Design review of a minibinder against an archaeal inosine/xanthosine triphosphatase

The starting design was a 63-residue helical minibinder that sat against an arginine-rich helix of an inosine/xanthosine triphosphatase from unclassified Candidatus Bathyarchaeota. All structures and outcomes described here were computed, and none was measured in an assay.

Target sequence, possibly one domain of the enzyme: MLVVVGSTSPVKIQAAKSAFDAFFEDVDVKGLGVSSGVKPFPTSDEETRRGALNRVRRLSMAEPGADYYVGLEGGLSQLGGWMVVKELAVVVHGGEVGVGVSPGYVCPDTLYKLIVSTSDAAGRRTIDEYFGEAEVLSGQGPIGVLTGGRLSRTHASTEAVVCALTRFASPKYY

Starting binder: MRDLSEFTPDQLAALRYAAEQLVKPGGWNRGMRELAKFTEENGYAPENEAVMDAFFQFVEEAE

Structure prediction before any mutation:
């Protein structure tokens, strides 16, 4: 079975591989970089949803023979007075759309201010400087630093994809 | 603001139709098929940026 992920990120590719391996055998996962059509750190659920959907729409045009298409988009959203960081997973198969959401955490106010004031080009370096660590986004991610290593970005993204697969694993309820 | 000036009124209508089909319940296959038909008939690459930008704008409007 061929699964195409709308990113070249090793974290997102591994997350999709881990999630699909939990449900299926003989899974091949391929990453393909596609634009989300939204800013790199979406600041609403609607913008995050639009980014994830746009990725799978582009994948469907670029790789029409794949069995599954996966779009992962991280973002910030407001829950009352709290800014929550989470990732949305969108999975498309047979024209059906499955959706899942990662564990979320309340963004530190100082990190939020930094994210919204920083240009796209400086974003990765800005996160590293904030935490005093190299390659945070390609490693454990902010969730890894903030949990003291108890969770990782790959694990959180895996859970989002697992949840997006519920429509396909349990179709009788949908 | 996206620049739609490279498209004719008929091309814009076709892209809007594809977007409207996409957002209907169960409309994914029909919407993506109409978009693929548009790119083929008008000589665009399947993921052409101007086409995808116009299509995404019309999807947002239809949602």
């Amino acid at each position: 079975m061929l699964v195409v992920v709308g990113s070249t990120s090793p974290v997102k590719i591994q997350a999709a591989k881990s999630a699909f391996d939990a449900f299926f055998e003989d899974v091949d996962v391929k990453g393909l970089g596609v634009s989300s059509g939204v800013k790199p750190f979406p600041t609403s659920d609607e913008e995050t949803r639009r980014g994830a959907l746009n990725r799978v729409r582009r994948l469907s045009m670029a790789e029409p023979g794949a069995d599954y298409y996966v779009g992962l988009e991280g973002g910030l959203s407001q829950l009352g007075g709290w800014m929550v960081v989470k990732e949305l997973a969108v999975v498309v198969h047979g024209g059906e759309v499955g959706v899942g959401v990662s564990p979320g955490y309340v963004c530190p106010d100082t990190l939020y201010k930094l994210i919204v004031s920083t240009s796209d080009a400086a974003g990765r370096r800005t996160i590293d400087e904030y935490f005093g660590e190299a390659e945070v986004l390609s490693g454990q991610g902010p969730i890894g630093v903030l949990t003291g290593g108890r969770l990782s970005r790959t694990h959180a993204s895996t859970e989002a994809v697992v949840c997006a697969l519920t429509r396909f694993a349990s179709p009788k309820y949908y | 603001m996206r620049d739609l000036s490279e498209f004719t009124p008929d091309q814009l209508a076709a892209l809007r139709y594809a977007a409207e089909q996409l957002v209907k319940p169960g409309g994914w296959n029909r919407g993506m098929r109409e978009l693929a038909k548009f790119t083929e008939e008008n000589g665009y690459a399947p993921e052409n940026e101007a086409v995808m930008d116009a299509f995404f704008q019309f999807v947002e409007e239809a949602e």

The binder's first helix placed Leu22 against target Arg57. From its second helix, Trp28 lay across target Val56, Arg57, Val92, Gly95 and Val97, while Met32, Leu35 and Ala36 gathered around target Met61, joined by Pro46 from a loop. On the third helix, Met52 touched target Arg58 and Met61, and Phe56 covered target Asn54, Arg57 and Arg58. Salt bridges ran from binder Glu49 and Asp53 to target Arg58, from Glu60 to target Arg50, and from Glu63 to target Arg49 and Arg57, although Glu63 also lay near the like-charged target Glu46.

Every swap below was in the binder. Each variant was built on and compared with the reference, meaning the best design up to that point.

The first variant, Trp28→Tyr with Glu47→Leu, ranked better. Tyrosine gave up the tryptophan's contact with target Val97 but stayed against Arg57, Val92 and Gly95, and hydrogen-bonded to target Ser60 and the backbone of Val56. A ring tipped with a hydroxyl plausibly suited this partly polar patch. In the loop, Glu47 had only grazed target Arg58 and Ala62, whereas leucine settled against both. Binder Met32 also reached target Ser60, while Asp53 lost its salt bridge to target Arg58. Either swap could have supplied the gain, and both passed into the new reference.

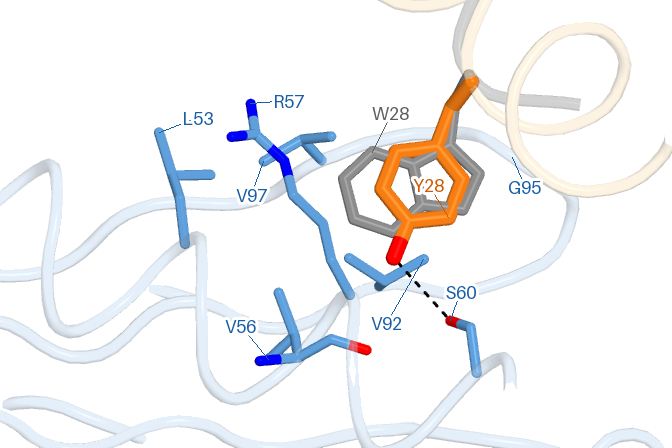
Trp28→Tyr near target Val56, Arg57, Ser60 and Val92, with the old side chain in gray, the new one in orange and target residues in blue. These views use one predicted model apiece and draw its polar contacts as dashes; the discussion ignores those that don't recur across predictions.

With Leu22→Gly and Met32→Tyr, predicted binding was far weaker. Leu22 had leaned on target Arg57, and Met32 on Arg57, Ser60 and Met61. The variant could not be placed reliably, so its new contacts were unknown. Glycine removes a side chain and tends to loosen a helix, and a rigid tyrosine may not have fitted where methionine could bend.

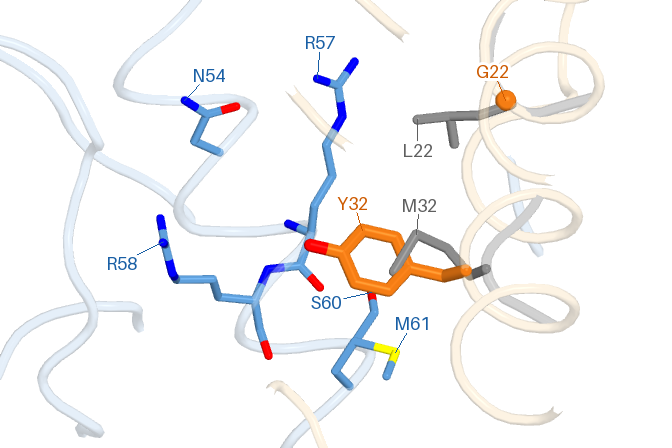
Met32→Tyr and Leu22→Gly, overlaid on the reference pose near target Arg57, Ser60 and Met61.

Combining Tyr28→Trp, Asn29→Ser and Leu35→Lys was predicted to impair binding severely. No dependable pose emerged. The swaps removed the Tyr28 hydroxyl, shortened a residue that had hydrogen-bonded to the backbone of target Gly94 and Gly95, and put a charge where leucine had met target Met61. Since the starting design had accommodated Trp28, the other swaps were the likelier cause.

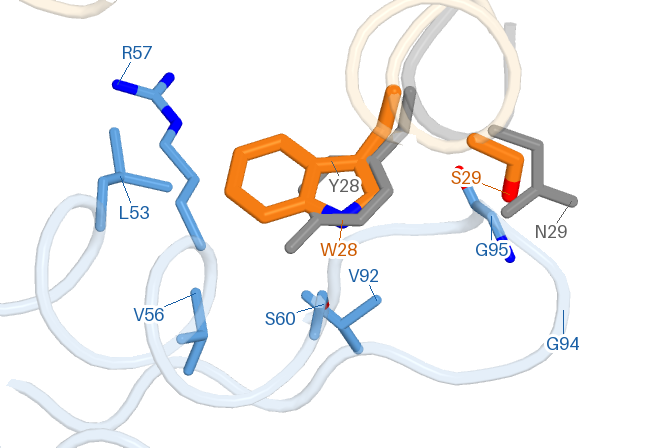
Tyr28→Trp and Asn29→Ser, overlaid on the reference pose near target Ser60, Gly94 and Gly95.

Leu35→Ala, Ala36→Leu and Glu60→Val together ranked far worse. The binder's position became uncertain. Moving bulk from position 35 to 36 may have spoiled the fit around target Met61, and valine could not replace the salt bridge from Glu60 to target Arg50.

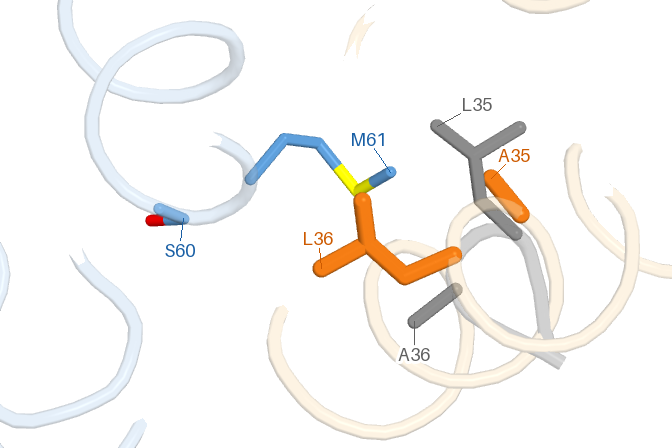
Ala36→Leu and Leu35→Ala, overlaid on the reference pose beside target Ser60 and Met61.

Leu47→Pro with Glu60→Asp was expected to reduce affinity sharply. Without a trustworthy model of the complex, the cause stayed open. Proline might have bent the loop away from target Arg58 and Ala62, where leucine had rested, and aspartate kept the charge but perhaps fell short of target Arg50.

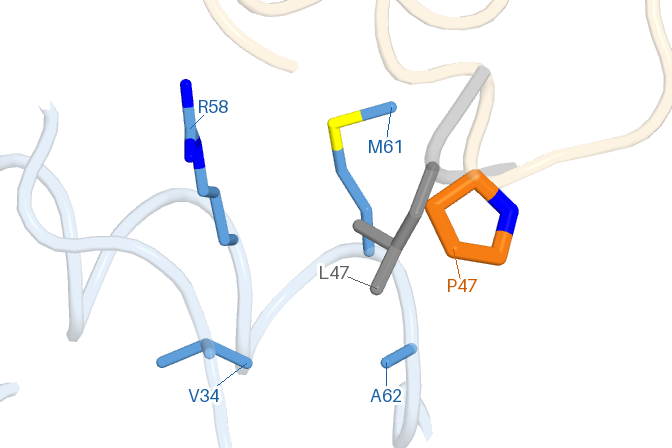
Leu47→Pro near target Arg58, Met61 and Ala62.

The variant carrying Tyr28→Asn, Asn29→His and Glu60→Met also ranked much worse. It found no convincing placement. Asparagine lacked the ring that had lain on target Arg57 and Val92, histidine brought more bulk to the target's Gly94–Gly95 loop, and methionine offered no charge to target Arg50. Any of these could have contributed.

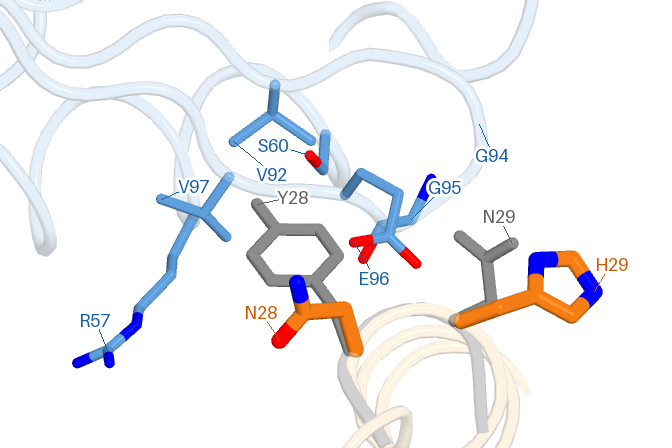
Tyr28→Asn and Asn29→His, overlaid on the reference pose near target Val92, Gly94 and Gly95.

Predicted binding was weaker with Asn29→Asp and Met52→Ile. Asp29 touched target Gly95 and kept a hydrogen bond to its backbone, but the bond to Gly94 disappeared, perhaps because aspartate lacks asparagine's side-chain donor. Ile52 still met target Arg58 but no longer Met61, consistent with a branched side chain having less reach than methionine.

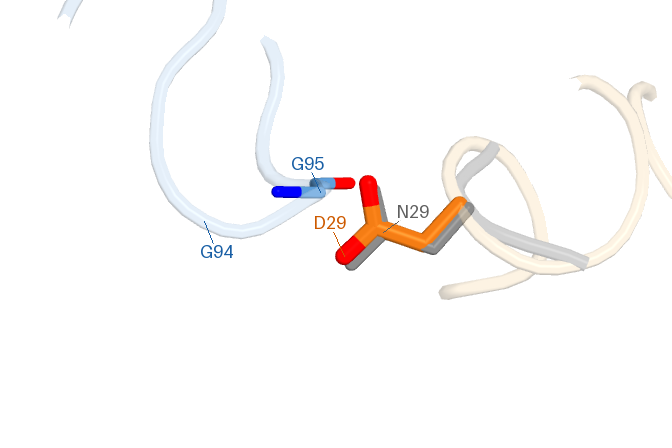
Asn29→Asp beside target Gly94 and Gly95.

Pairing Leu47→Trp with Glu63→Gln was predicted to impair binding greatly. The complex was too uncertain to inspect. Tryptophan may have been too large for the leucine's place beside target Arg58 and Ala62. Glutamine removed the like charge near target Glu46, but also the charge behind the salt bridges to target Arg49 and Arg57.

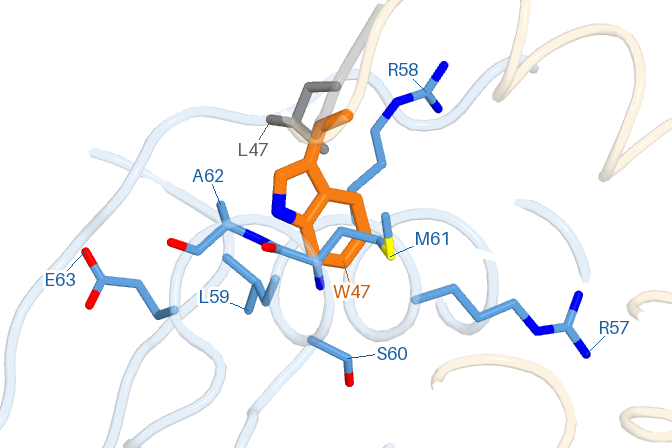
Leu47→Trp, overlaid on the reference pose near target Arg58, Met61 and Ala62.

For Leu22→His with Met52→Trp, predicted binding was much weaker. No reliable arrangement was found. Histidine replaced a nonpolar contact on target Arg57 with a polar ring, and the broad tryptophan may have crowded target Arg58 and Met61, which the slender Met52 had touched.

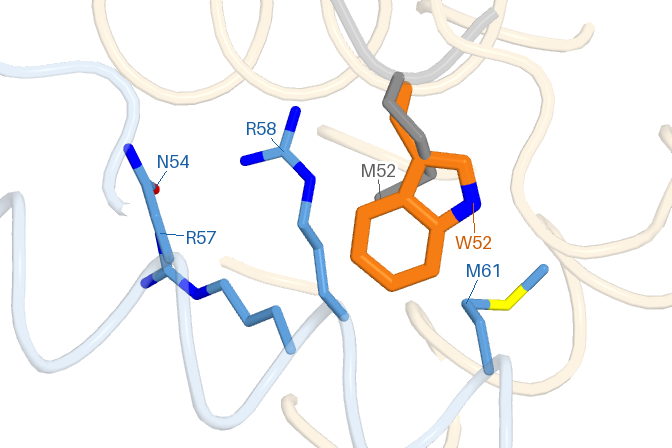
Met52→Trp, overlaid on the reference pose near target Arg58 and Met61.

Tyr28→Lys together with Glu63→Gln ranked far below the reference. Its pose was unresolved. Lysine replaced the ring and hydroxyl with a positive charge near target Arg57, while glutamine withdrew an acidic partner from that same arginine. Both swaps made the binder more positive, probably a poor match for this basic surface.

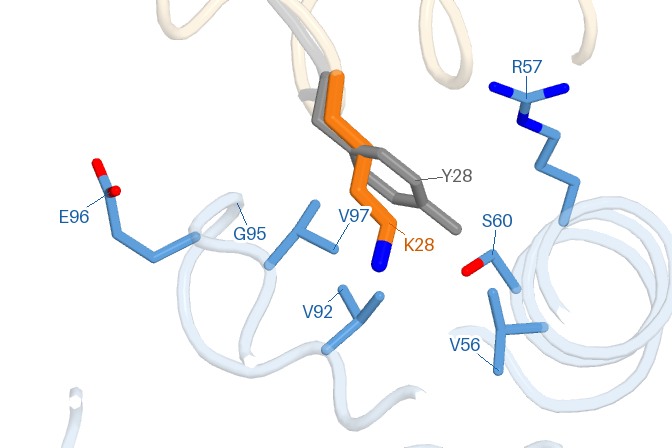
Tyr28→Lys, overlaid on the reference pose near target Val56, Arg57 and Ser60.

Leu22→Phe and Leu35→Ile were jointly expected to reduce affinity by a large margin. The leucines had touched target Arg57 and Met61, respectively, and the variant had no credible pose. Both replacements were still hydrophobic, so shape may have mattered, but the contacts did not explain so large a loss.

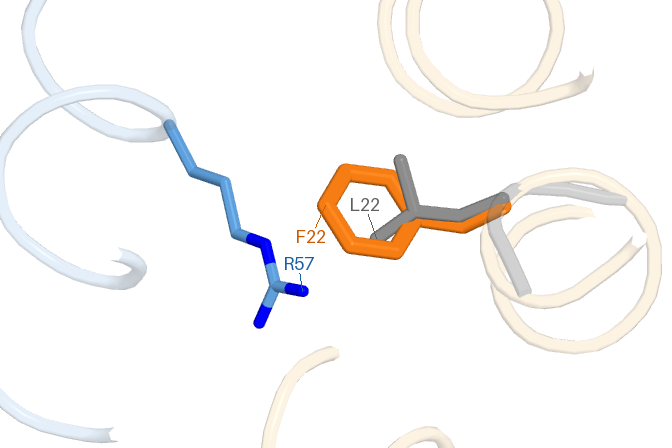
Leu22→Phe, overlaid on the reference pose beside target Arg57.

With Asp10→Gln and Phe56→Leu, predicted binding was far stronger. Position 10, on the first helix, had no lasting target contact before or after. Leu56 kept the phenylalanine's contacts with target Asn54 and Arg57 but left Arg58, and binder Asp53 regained its salt bridge to that arginine. Removing the ring may have given Arg58 room to pair with the acid, though an indirect effect of Gln10 could not be excluded. This variant became the reference.

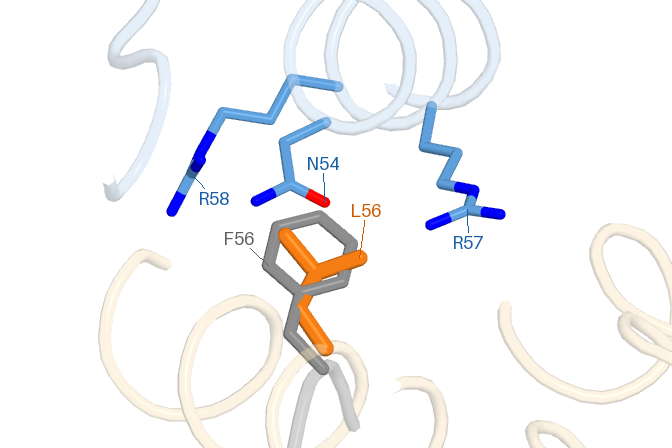
Phe56→Leu among target Asn54, Arg57 and Arg58.

The combination of Asn29→Thr, Pro46→Trp and Leu56→Ser ranked far worse. It yielded no dependable complex. Threonine may have missed the backbone bonds to target Gly94 and Gly95, and tryptophan added considerable bulk where proline had only brushed target Met61. Serine, small and uncharged, had little to offer in place of leucine's contact with target Asn54 and Arg57.

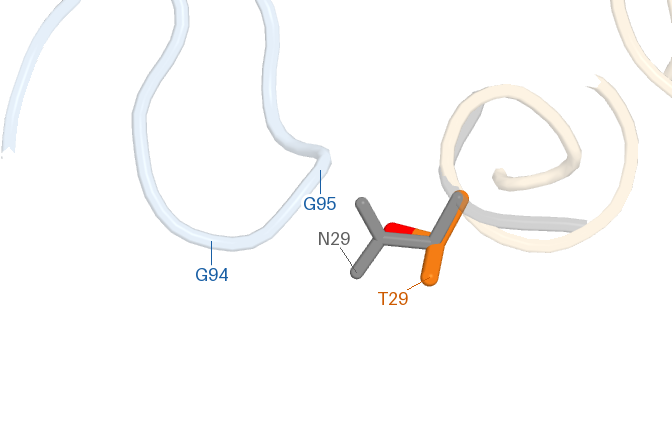
Asn29→Thr, overlaid on the reference pose beside target Gly94 and Gly95.

A steep drop in affinity was expected from Tyr28→Arg with Leu47→Val. The binder's placement was again in doubt. Arginine, like lysine earlier, brought a positive charge toward target Arg57 at the expense of the tyrosine's fit, and valine may have been too short to reach target Arg58 and Ala62.

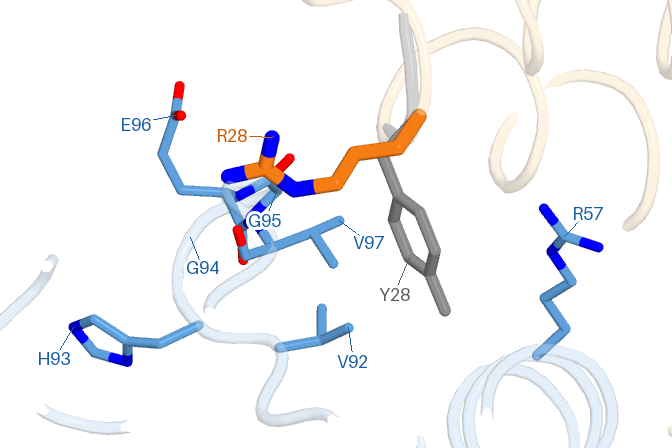
Tyr28→Arg, overlaid on the reference pose near target Arg57, Val92 and Gly95.

Tyr28→Ala, Met32→Leu and Leu56→Phe made predicted binding far weaker. No firm pose resulted. Alanine stripped away the tyrosine's ring and hydrogen bonds, and leucine may not have spanned target Arg57, Ser60 and Met61 as methionine had. Position 56 also reverted to the residue it held in the lower-ranked previous reference.

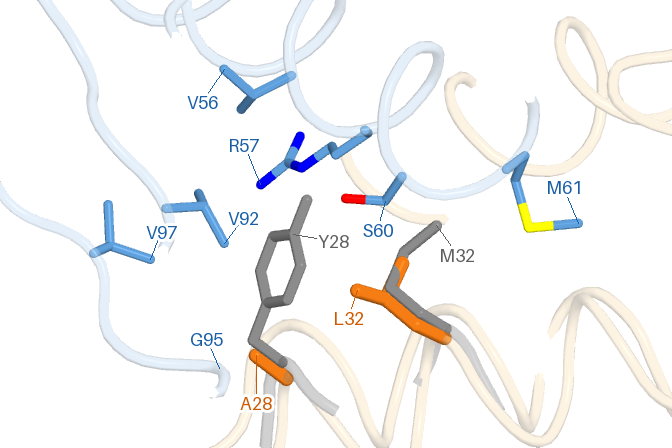
Tyr28→Ala and Met32→Leu, overlaid on the reference pose near target Arg57, Ser60 and Met61.

Pro9→Asp, Leu22→Tyr and Leu56→Asp together were predicted to improve binding. Neither residue at position 9 held a steady contact with the target. Tyr22 lay against target Arg57, as leucine had, and added a hydrogen bond to it. Asp56 stayed against target Asn54 and formed salt bridges with Arg57 and Arg58, so an acid seemed well suited to a spot previously filled by nonpolar residues. Binder Phe55 also came against target Arg57, while Asn29 lost its bond to target Gly95 and Glu63 its bridge to Arg57. No swap was tested alone, and all three entered the reference.

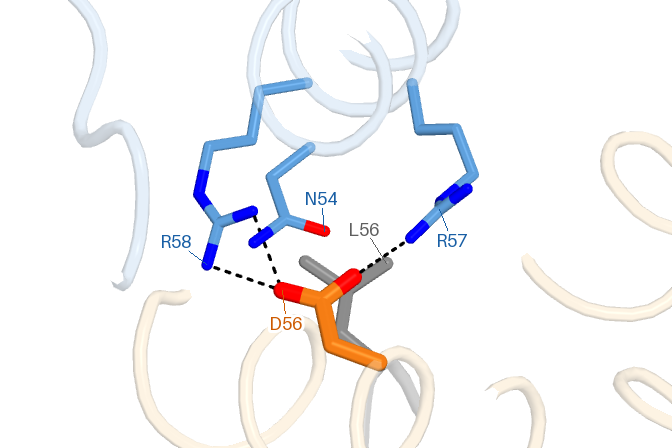
Leu56→Asp among target Asn54, Arg57 and Arg58.

Asn29→Ala with Glu49→Trp ranked much worse. The variant could not be positioned with any certainty. Asn29 had by then only skimmed target Gly94 and Gly95, so trading the Glu49 salt bridge to target Arg58 for a bulky neutral ring was the more plausible cause.

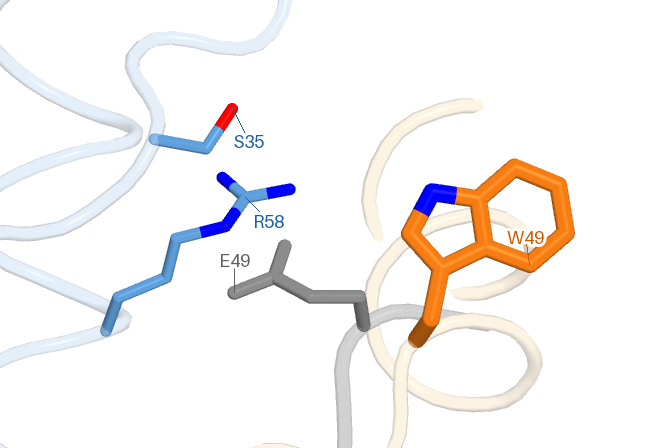
Glu49→Trp near target Ser35 and Arg58.

Met52→Gln, Asp56→Ala and Glu63→Asp were expected to reduce affinity greatly. Gln52 retained contact with target Arg58 but not with Arg57 or Met61. Ala56 hardly reached target Asn54 and Arg57 and formed no salt bridges, and binder Glu49 lost its bridge to target Arg58 as well. Asp63 still paired with target Arg49 and no longer sat close to Glu46, and binder Ala36 and Pro46 gained contact with target Met61. These gains apparently could not offset the losses around the central arginines.

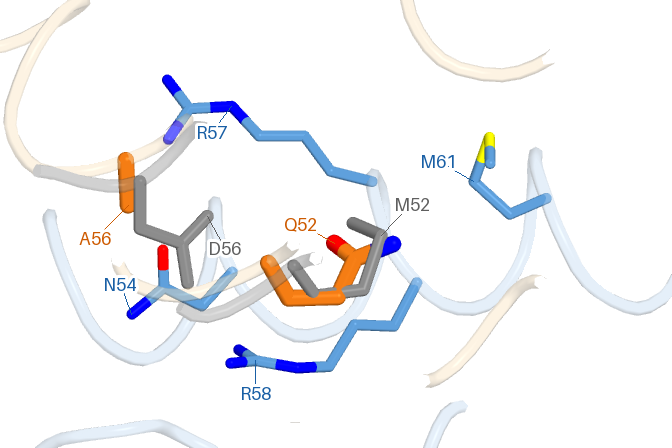
Met52→Gln and Asp56→Ala near target Asn54, Arg57, Arg58 and Met61.

The best design overall carried Pro9→Asp, Asp10→Gln, Leu22→Tyr, Trp28→Tyr, Glu47→Leu and Phe56→Asp. It ranked far better than the start, and its interface was predicted with confidence.

Final binder: MRDLSEFTDQQLAALRYAAEQYVKPGGYNRGMRELAKFTEENGYAPLNEAVMDAFDQFVEEAE

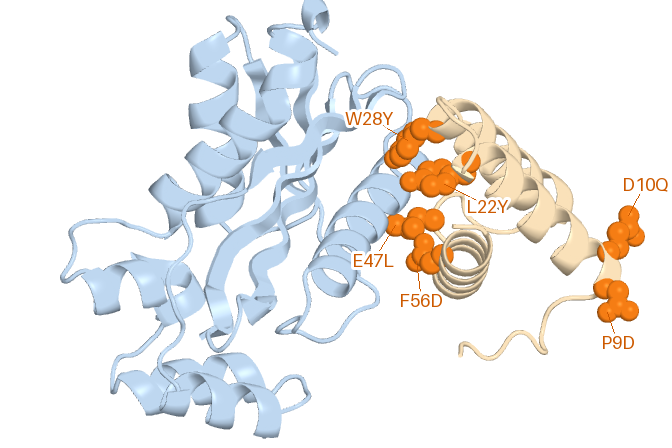
The whole final complex, with the target in pale blue, the binder in pale orange and side chains that differ from the start as orange spheres.

Because the swaps came in groups, the preferences at single positions remained inferences. The predictions favored a binder that enclosed target Arg57 and Arg58 with both charge and close packing. Acids at binder positions 49, 53 and 56 served Arg58, with Asp56 also reaching Arg57, while Tyr22 and Phe55 lay against Arg57. Farther along, binder Glu60 and Glu63 paired with target Arg50 and Arg49. Position 28 favored tyrosine, with its ring against target Arg57, Val92 and Gly95 and its hydrogen bonds to Ser60 and the Val56 backbone. Around target Met61 and Ala62, the preference was for medium-sized nonpolar side chains, namely binder Met32, Leu35, Leu47 and Met52.

The predictions disfavored variants that put a small or positive residue at binder position 28, removed acids facing the target's arginines, added tryptophan at 46, 47, 49 or 52, or reshaped the side chains around target Met61. At position 56, they favored leucine or aspartate over phenylalanine, serine or alanine, with aspartate in the highest-ranked design.